The target is a Cyanovirin-N domain-containing protein from Chaetomiaceae.

Target sequence: MRFPFSLFVWVASIFATVAASSAFGNFSRSCTGVGLVRSFFLGATCCHPEDDGTYTESANELDLTMCIGLDQTSGRMRWEVYGKFSNYCTDCTIYTPTGKVEHLLTCSCEPLVGGRGPVRSTLNLDEGIANDWGILKCAGGIAASPRGGGD

Starting minibinder: MSRREERELLRKLYENRTKHRDIYEKFARLPDPKSLEELLEQLEETAELFEDPEDFFAFLQFVARGYSEKYSDLDPDEFYEELKEYFEEYLRRR

Nothing here is measured: all structures and effects on binding are computed predictions.

Carrying aspartate in place of Arg21, the binder is predicted to attach more firmly. Arg21, on its second helix, hydrogen-bonds to the target backbone at Ser145 and Pro146 and lies against target Arg147. In a shifted pose, aspartate forms salt bridges with target Arg38 and Arg147, so opposite charges probably explain the gain. This becomes the current lead.

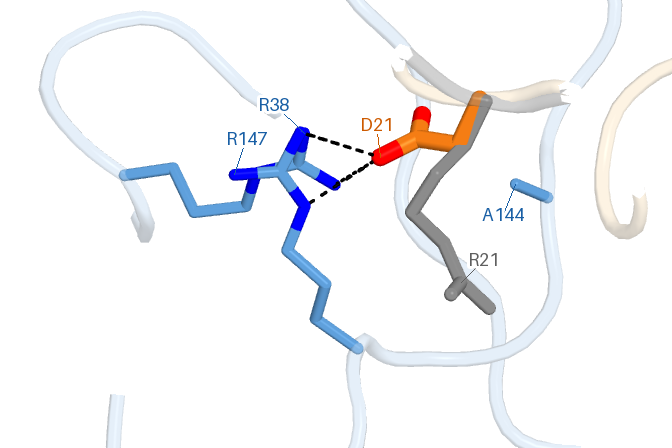
Aspartate (orange) in place of Arg21 (gray), with target Arg38, Ala144 and Arg147 (blue). The close-ups each come from a single predicted structure, whose polar contacts are dashed; the text counts only contacts that most of the models share.

Where the next step puts histidine in place of Arg7 and phenylalanine in place of Tyr71, predicted affinity slips. Histidine keeps arginine's contact with target Trp133 and adds a hydrogen bond, while position 71 has no stable contact either way. The binder shifts, and its Arg29 loses bonds to target Asp63 and Thr65, which may outweigh the addition. Neither mutation is kept.

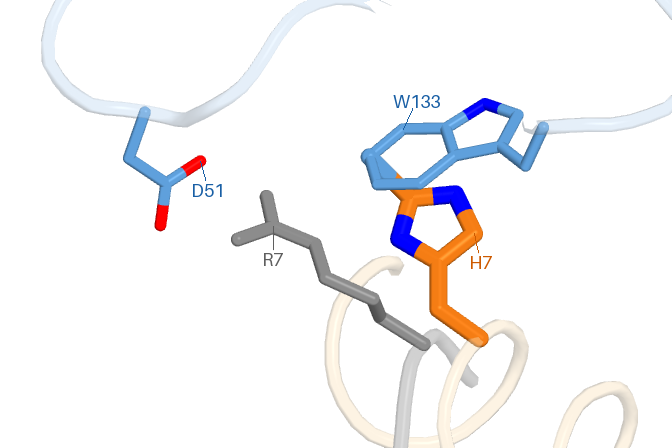
Histidine in place of Arg7, with target Asp51 and Trp133.

With threonine in place of Leu30 and lysine in place of Phe79, the binder is predicted to fall far below the current lead. Leu30, in a loop, bonds through its backbone to target Lys84, and Phe79 has no lasting target contact. The variant cannot be placed reliably, so contacts do not explain the loss.

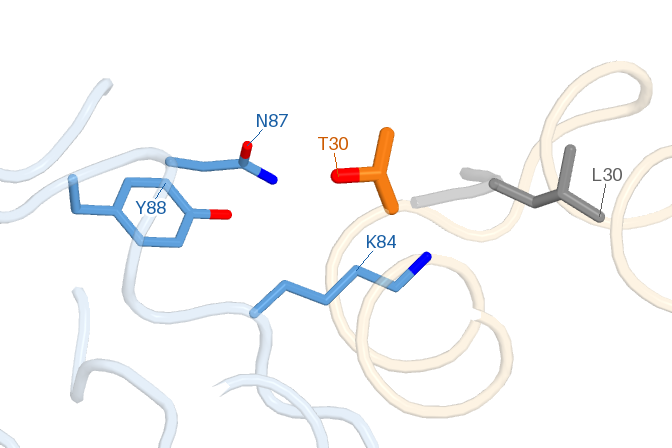
Threonine in place of Leu30, overlaid on the earlier pose, with target Lys84, Asn87 and Tyr88.

Put simply, arginine in place of Phe27 and leucine in place of Tyr67 are expected to make the binder stick less tightly. Both original rings rest on target Tyr82. The variant binds in a different pose, where arginine still touches Tyr82 but leucine does not. Lost aromatic packing may be the cost, and the pair is dropped.

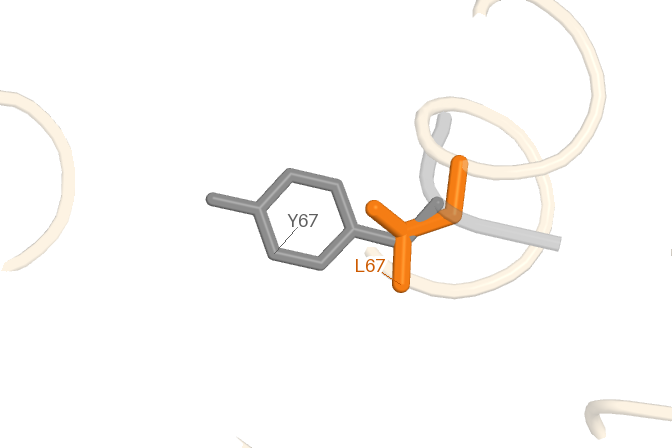
Leucine in place of Tyr67, with the old binder overlaid on the new pose.

Carrying only glutamate in place of Leu30, the binder is predicted to attach far less firmly, and the lead stands. No trustworthy pose emerges. Since glutamate could offer the same backbone bond to target Lys84, the side chain seems to matter, perhaps by shaping the loop.

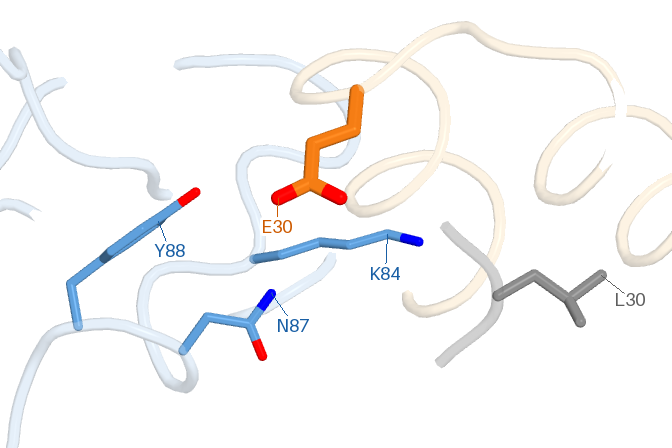
Glutamate in place of Leu30, overlaid on the earlier pose, with target Lys84, Asn87 and Tyr88.

Where the binder takes arginine in place of Tyr14 and aspartate in place of Glu85, its computed affinity climbs. On the first helix, arginine retains tyrosine's contact with target Ile135 and hydrogen bond to Ser145, adding bonds to target Asn60 and the backbone of Ala59 and Ala143. A long side chain rich in donors suits such acceptors. Position 85 has no stable contact before or after, so Arg14 is the likelier cause, though it is not tested alone. Both mutations enter the current lead.

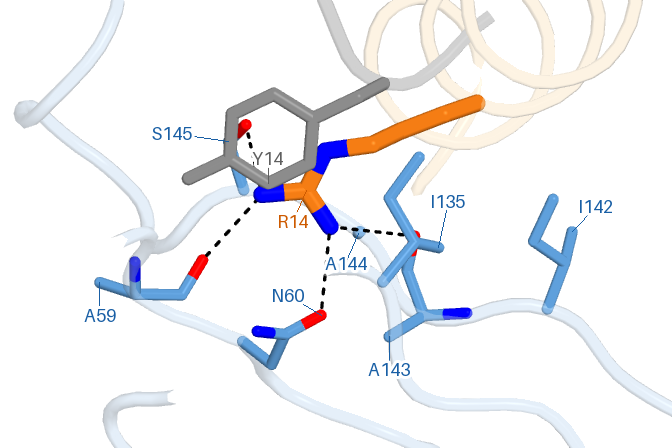
Arginine in place of Tyr14, with target Ala59, Asn60, Ile135, Ala143 and Ser145.

With methionine in place of Leu30, the binder is predicted to roughly match the current lead, which is retained. The backbone bond to target Lys84 survives. Taken with the threonine and glutamate variants, this suggests that the loop prefers a sizeable nonpolar side chain.

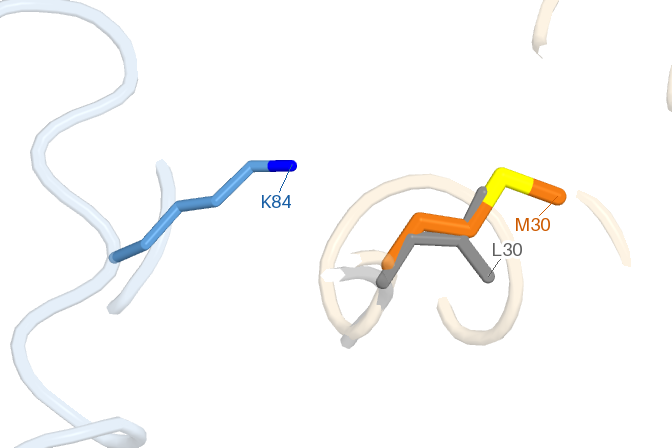
Methionine in place of Leu30, with target Lys84.

In short, asparagine in place of Asp32 and glutamine in place of Tyr67 leave the modelled binder sticking much as before. Asparagine settles against target Lys84, which aspartate only grazes. Glutamine loses tyrosine's hydrogen bond to that lysine but, unlike the earlier leucine, still touches target Tyr82. Gains and losses may cancel, and neither mutation is adopted.

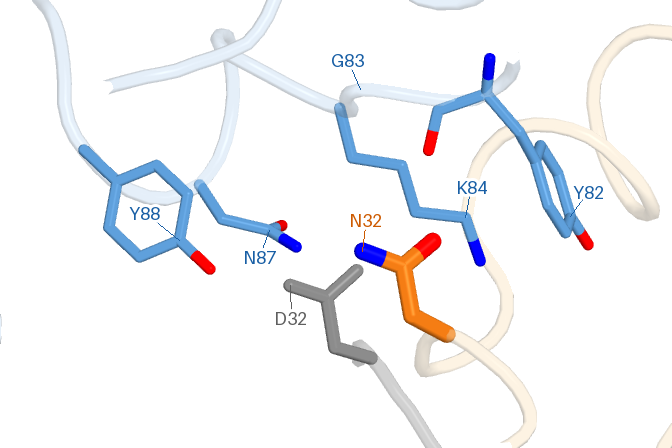
Asparagine in place of Asp32, with target Tyr82, Lys84, Asn87 and Tyr88.

Carrying asparagine in place of Thr18 and glutamate in place of Arg29, the binder is expected to hold less firmly. Asparagine still bonds to target Ser145 but lacks threonine's packing there and on Ala144. Glutamate gives up arginine's salt bridge to target Asp63 and hydrogen bond to Thr65, plausibly because two acids repel. The lead is unchanged.

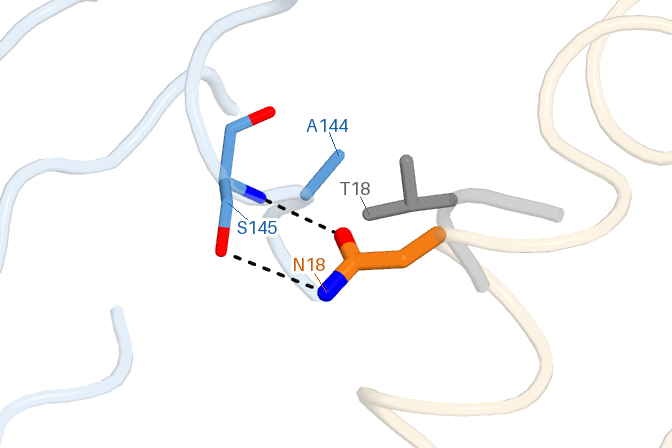
Asparagine in place of Thr18, with target Ala144 and Ser145.

Where a step puts asparagine in place of Ala28 and glutamine in place of Pro31, predicted affinity drops steeply, and both are discarded. The original residues only brush the target around Lys84, and the variant has no dependable pose. Crowding or a looser binder loop is possible, but the contacts cannot tell.

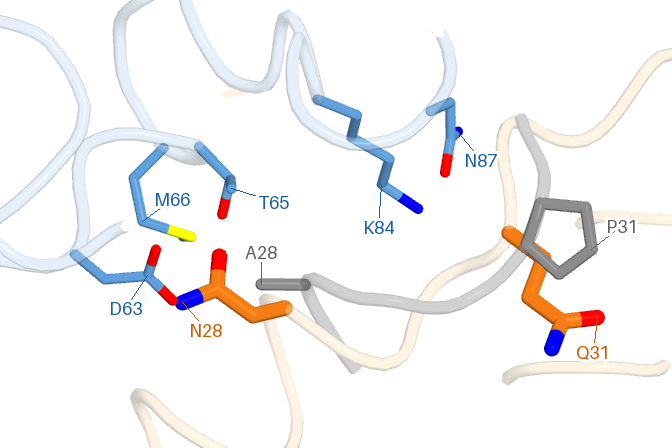
Asparagine in place of Ala28 and glutamine in place of Pro31, overlaid on the earlier pose, with target Asp63, Met66 and Lys84.

With threonine in place of Ala28 and proline in place of Glu54, the binder is predicted to underperform the current lead. Threonine engages more than alanine does, bonding to target Asp63 and touching Met66 and Tyr82. However, proline loses a faint contact with target Pro4 and may distort the binder's fourth helix, where Gln61 parts from target Phe8. The two effects cannot be separated.

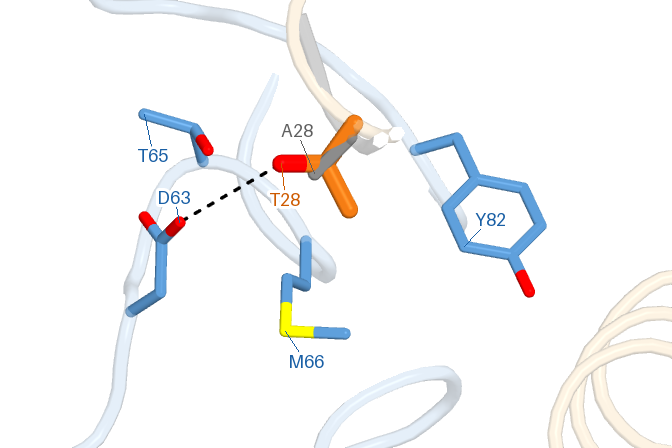
Threonine in place of Ala28, with target Asp63, Thr65, Met66 and Tyr82.

Put simply, isoleucine in place of Arg14 and arginine in place of Asp77 make the predicted grip far looser, and the lead stays. No reliable pose is found. Isoleucine's side chain cannot supply Arg14's hydrogen bonds, a likely cost, though a role for position 77, previously just skimming target Phe8 and Ala12, is not excluded.

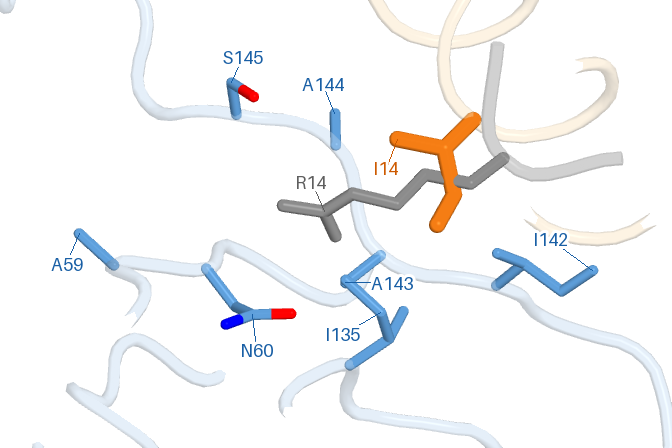
Isoleucine in place of Arg14, with target Ala59, Asn60, Ala143 and Ser145.

Carrying tyrosine in place of Leu10 and leucine in place of Gln61, the binder is modelled as attaching less firmly. Leu10 nestles against target Trp10, Asp132 and Ile135, whereas tyrosine, perhaps too bulky there, lies on Lys137 and Ile142. Binder position 61 trades target Phe8 and Val11 for Ile14. Both mutations are set aside.

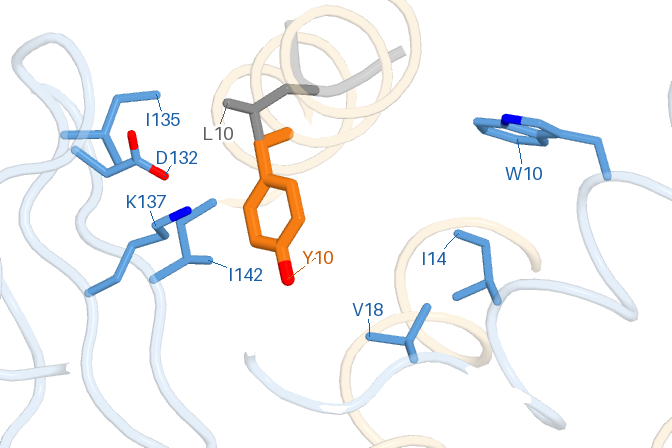
Tyrosine in place of Leu10, with target Trp10, Asp132, Ile135, Lys137 and Ile142.

Where arginine returns in place of Asp21, computed affinity slips, so the lead keeps aspartate. The salt bridges to target Arg38 and Arg147 give way to a bond to the Ser145 backbone and a like-charge approach to Arg147. Binder Asp22 pairs with Arg147 instead, apparently without making up the difference.

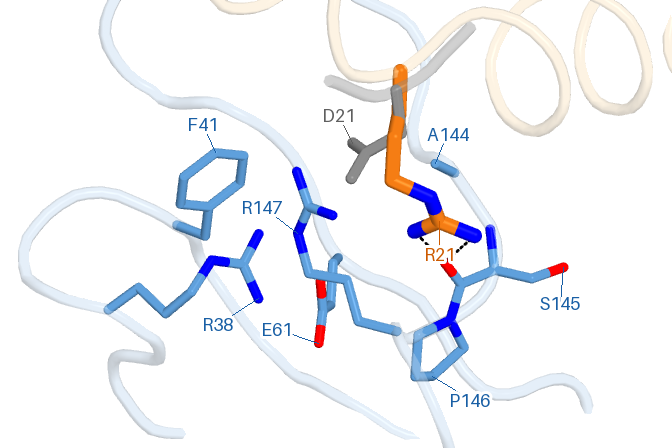
Arginine in place of Asp21, with target Arg38, Ser145 and Arg147.

With methionine in place of Leu10 and glutamate in place of Asp22, the binder is predicted to trail the current lead by a wide margin. Methionine leaves target Trp10, Asp132 and Ile135 for Ile142, while either acid at position 22 scarcely reaches target Arg147. Losing leucine's fit may again matter, but the contacts do not readily explain so large a fall.

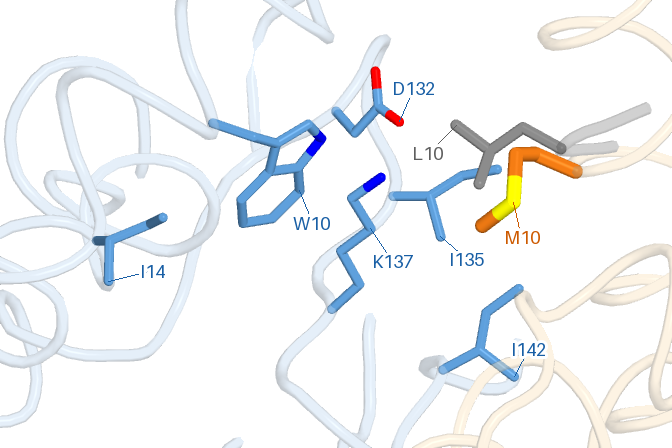
Methionine in place of Leu10, with target Trp10, Asp132, Ile135 and Ile142.

In brief, serine in place of Asp22 and tyrosine in place of Phe62 are expected to make the binder stick less tightly. Serine loses a glancing contact with target Arg147. The ring at 62 moves from target Phe15 to Gly140, Gly141 and Ile142, bonding to the Gly140 backbone. Packing lost elsewhere as the binder shifts may outweigh that bond, and the pair is not kept.

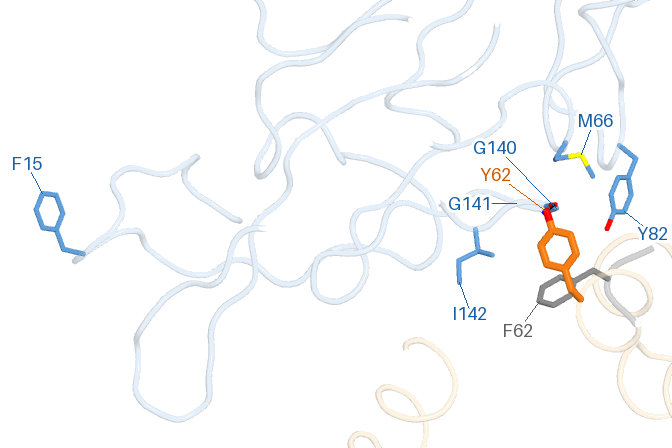
Tyrosine in place of Phe62, with target Phe15, Gly140, Gly141 and Ile142.

Carrying isoleucine in place of Arg17 and arginine in place of Asp21, the binder is predicted to attach more firmly and becomes the current lead. Isoleucine keeps the contact with target Ile142 but not Ala144, and the shifted pose brings binder Tyr24 and Ala28 onto target Met66. Arg21 again forfeits aspartate's salt bridges and sits beside target Arg147. Because that mutation alone is unfavorable, the gain points to Ile17, which may suit the nonpolar Ile142 and ease the local crowding of positive charge.

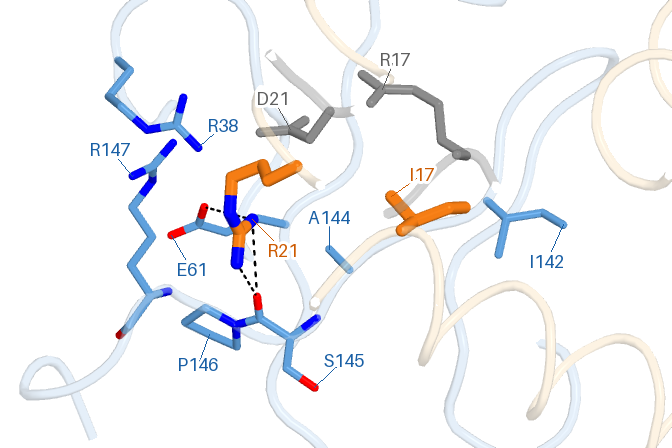
Isoleucine in place of Arg17 and arginine in place of Asp21, with target Arg38, Ile142, Ala144 and Arg147.

This design is the best overall, with predicted binding far stronger than at the start. It carries Arg14, Ile17 and Asp85, and position 21 is back to its original arginine.

Final sequence: MSRREERELLRKLRENITKHRDIYEKFARLPDPKSLEELLEQLEETAELFEDPEDFFAFLQFVARGYSEKYSDLDPDEFYEELKDYFEEYLRRR

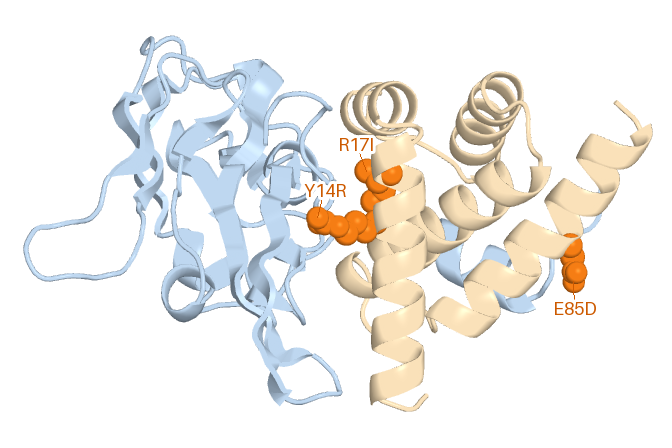
The final complex, with the target pale blue, the binder pale orange and side chains that differ from the start as orange spheres.

The predictions favor a binder whose first helix combines nonpolar packing with hydrogen bonding: leucine at 10 against target Ile135, isoleucine at 17 against target Ile142, and arginine at 14 bonding to target Ala59, Asn60, Ala143 and Ser145. At binder position 21, aspartate is preferred while 17 is arginine; its pairing with Ile17 is untested.

Mostly from paired mutations, they also favor keeping binder Thr18 on target Ser145, binder Arg29 opposite target Asp63, phenylalanine at 62, and a side chain at 67 that reaches target Tyr82. Loop position 30 does best with leucine or methionine. The clearest change to avoid is glutamate at 30, followed less certainly by replacing Leu10, enlarging Ala28 or removing the donors at 14. An added hydrogen bond is no assurance of better predicted binding when the pose shifts and other contacts are lost.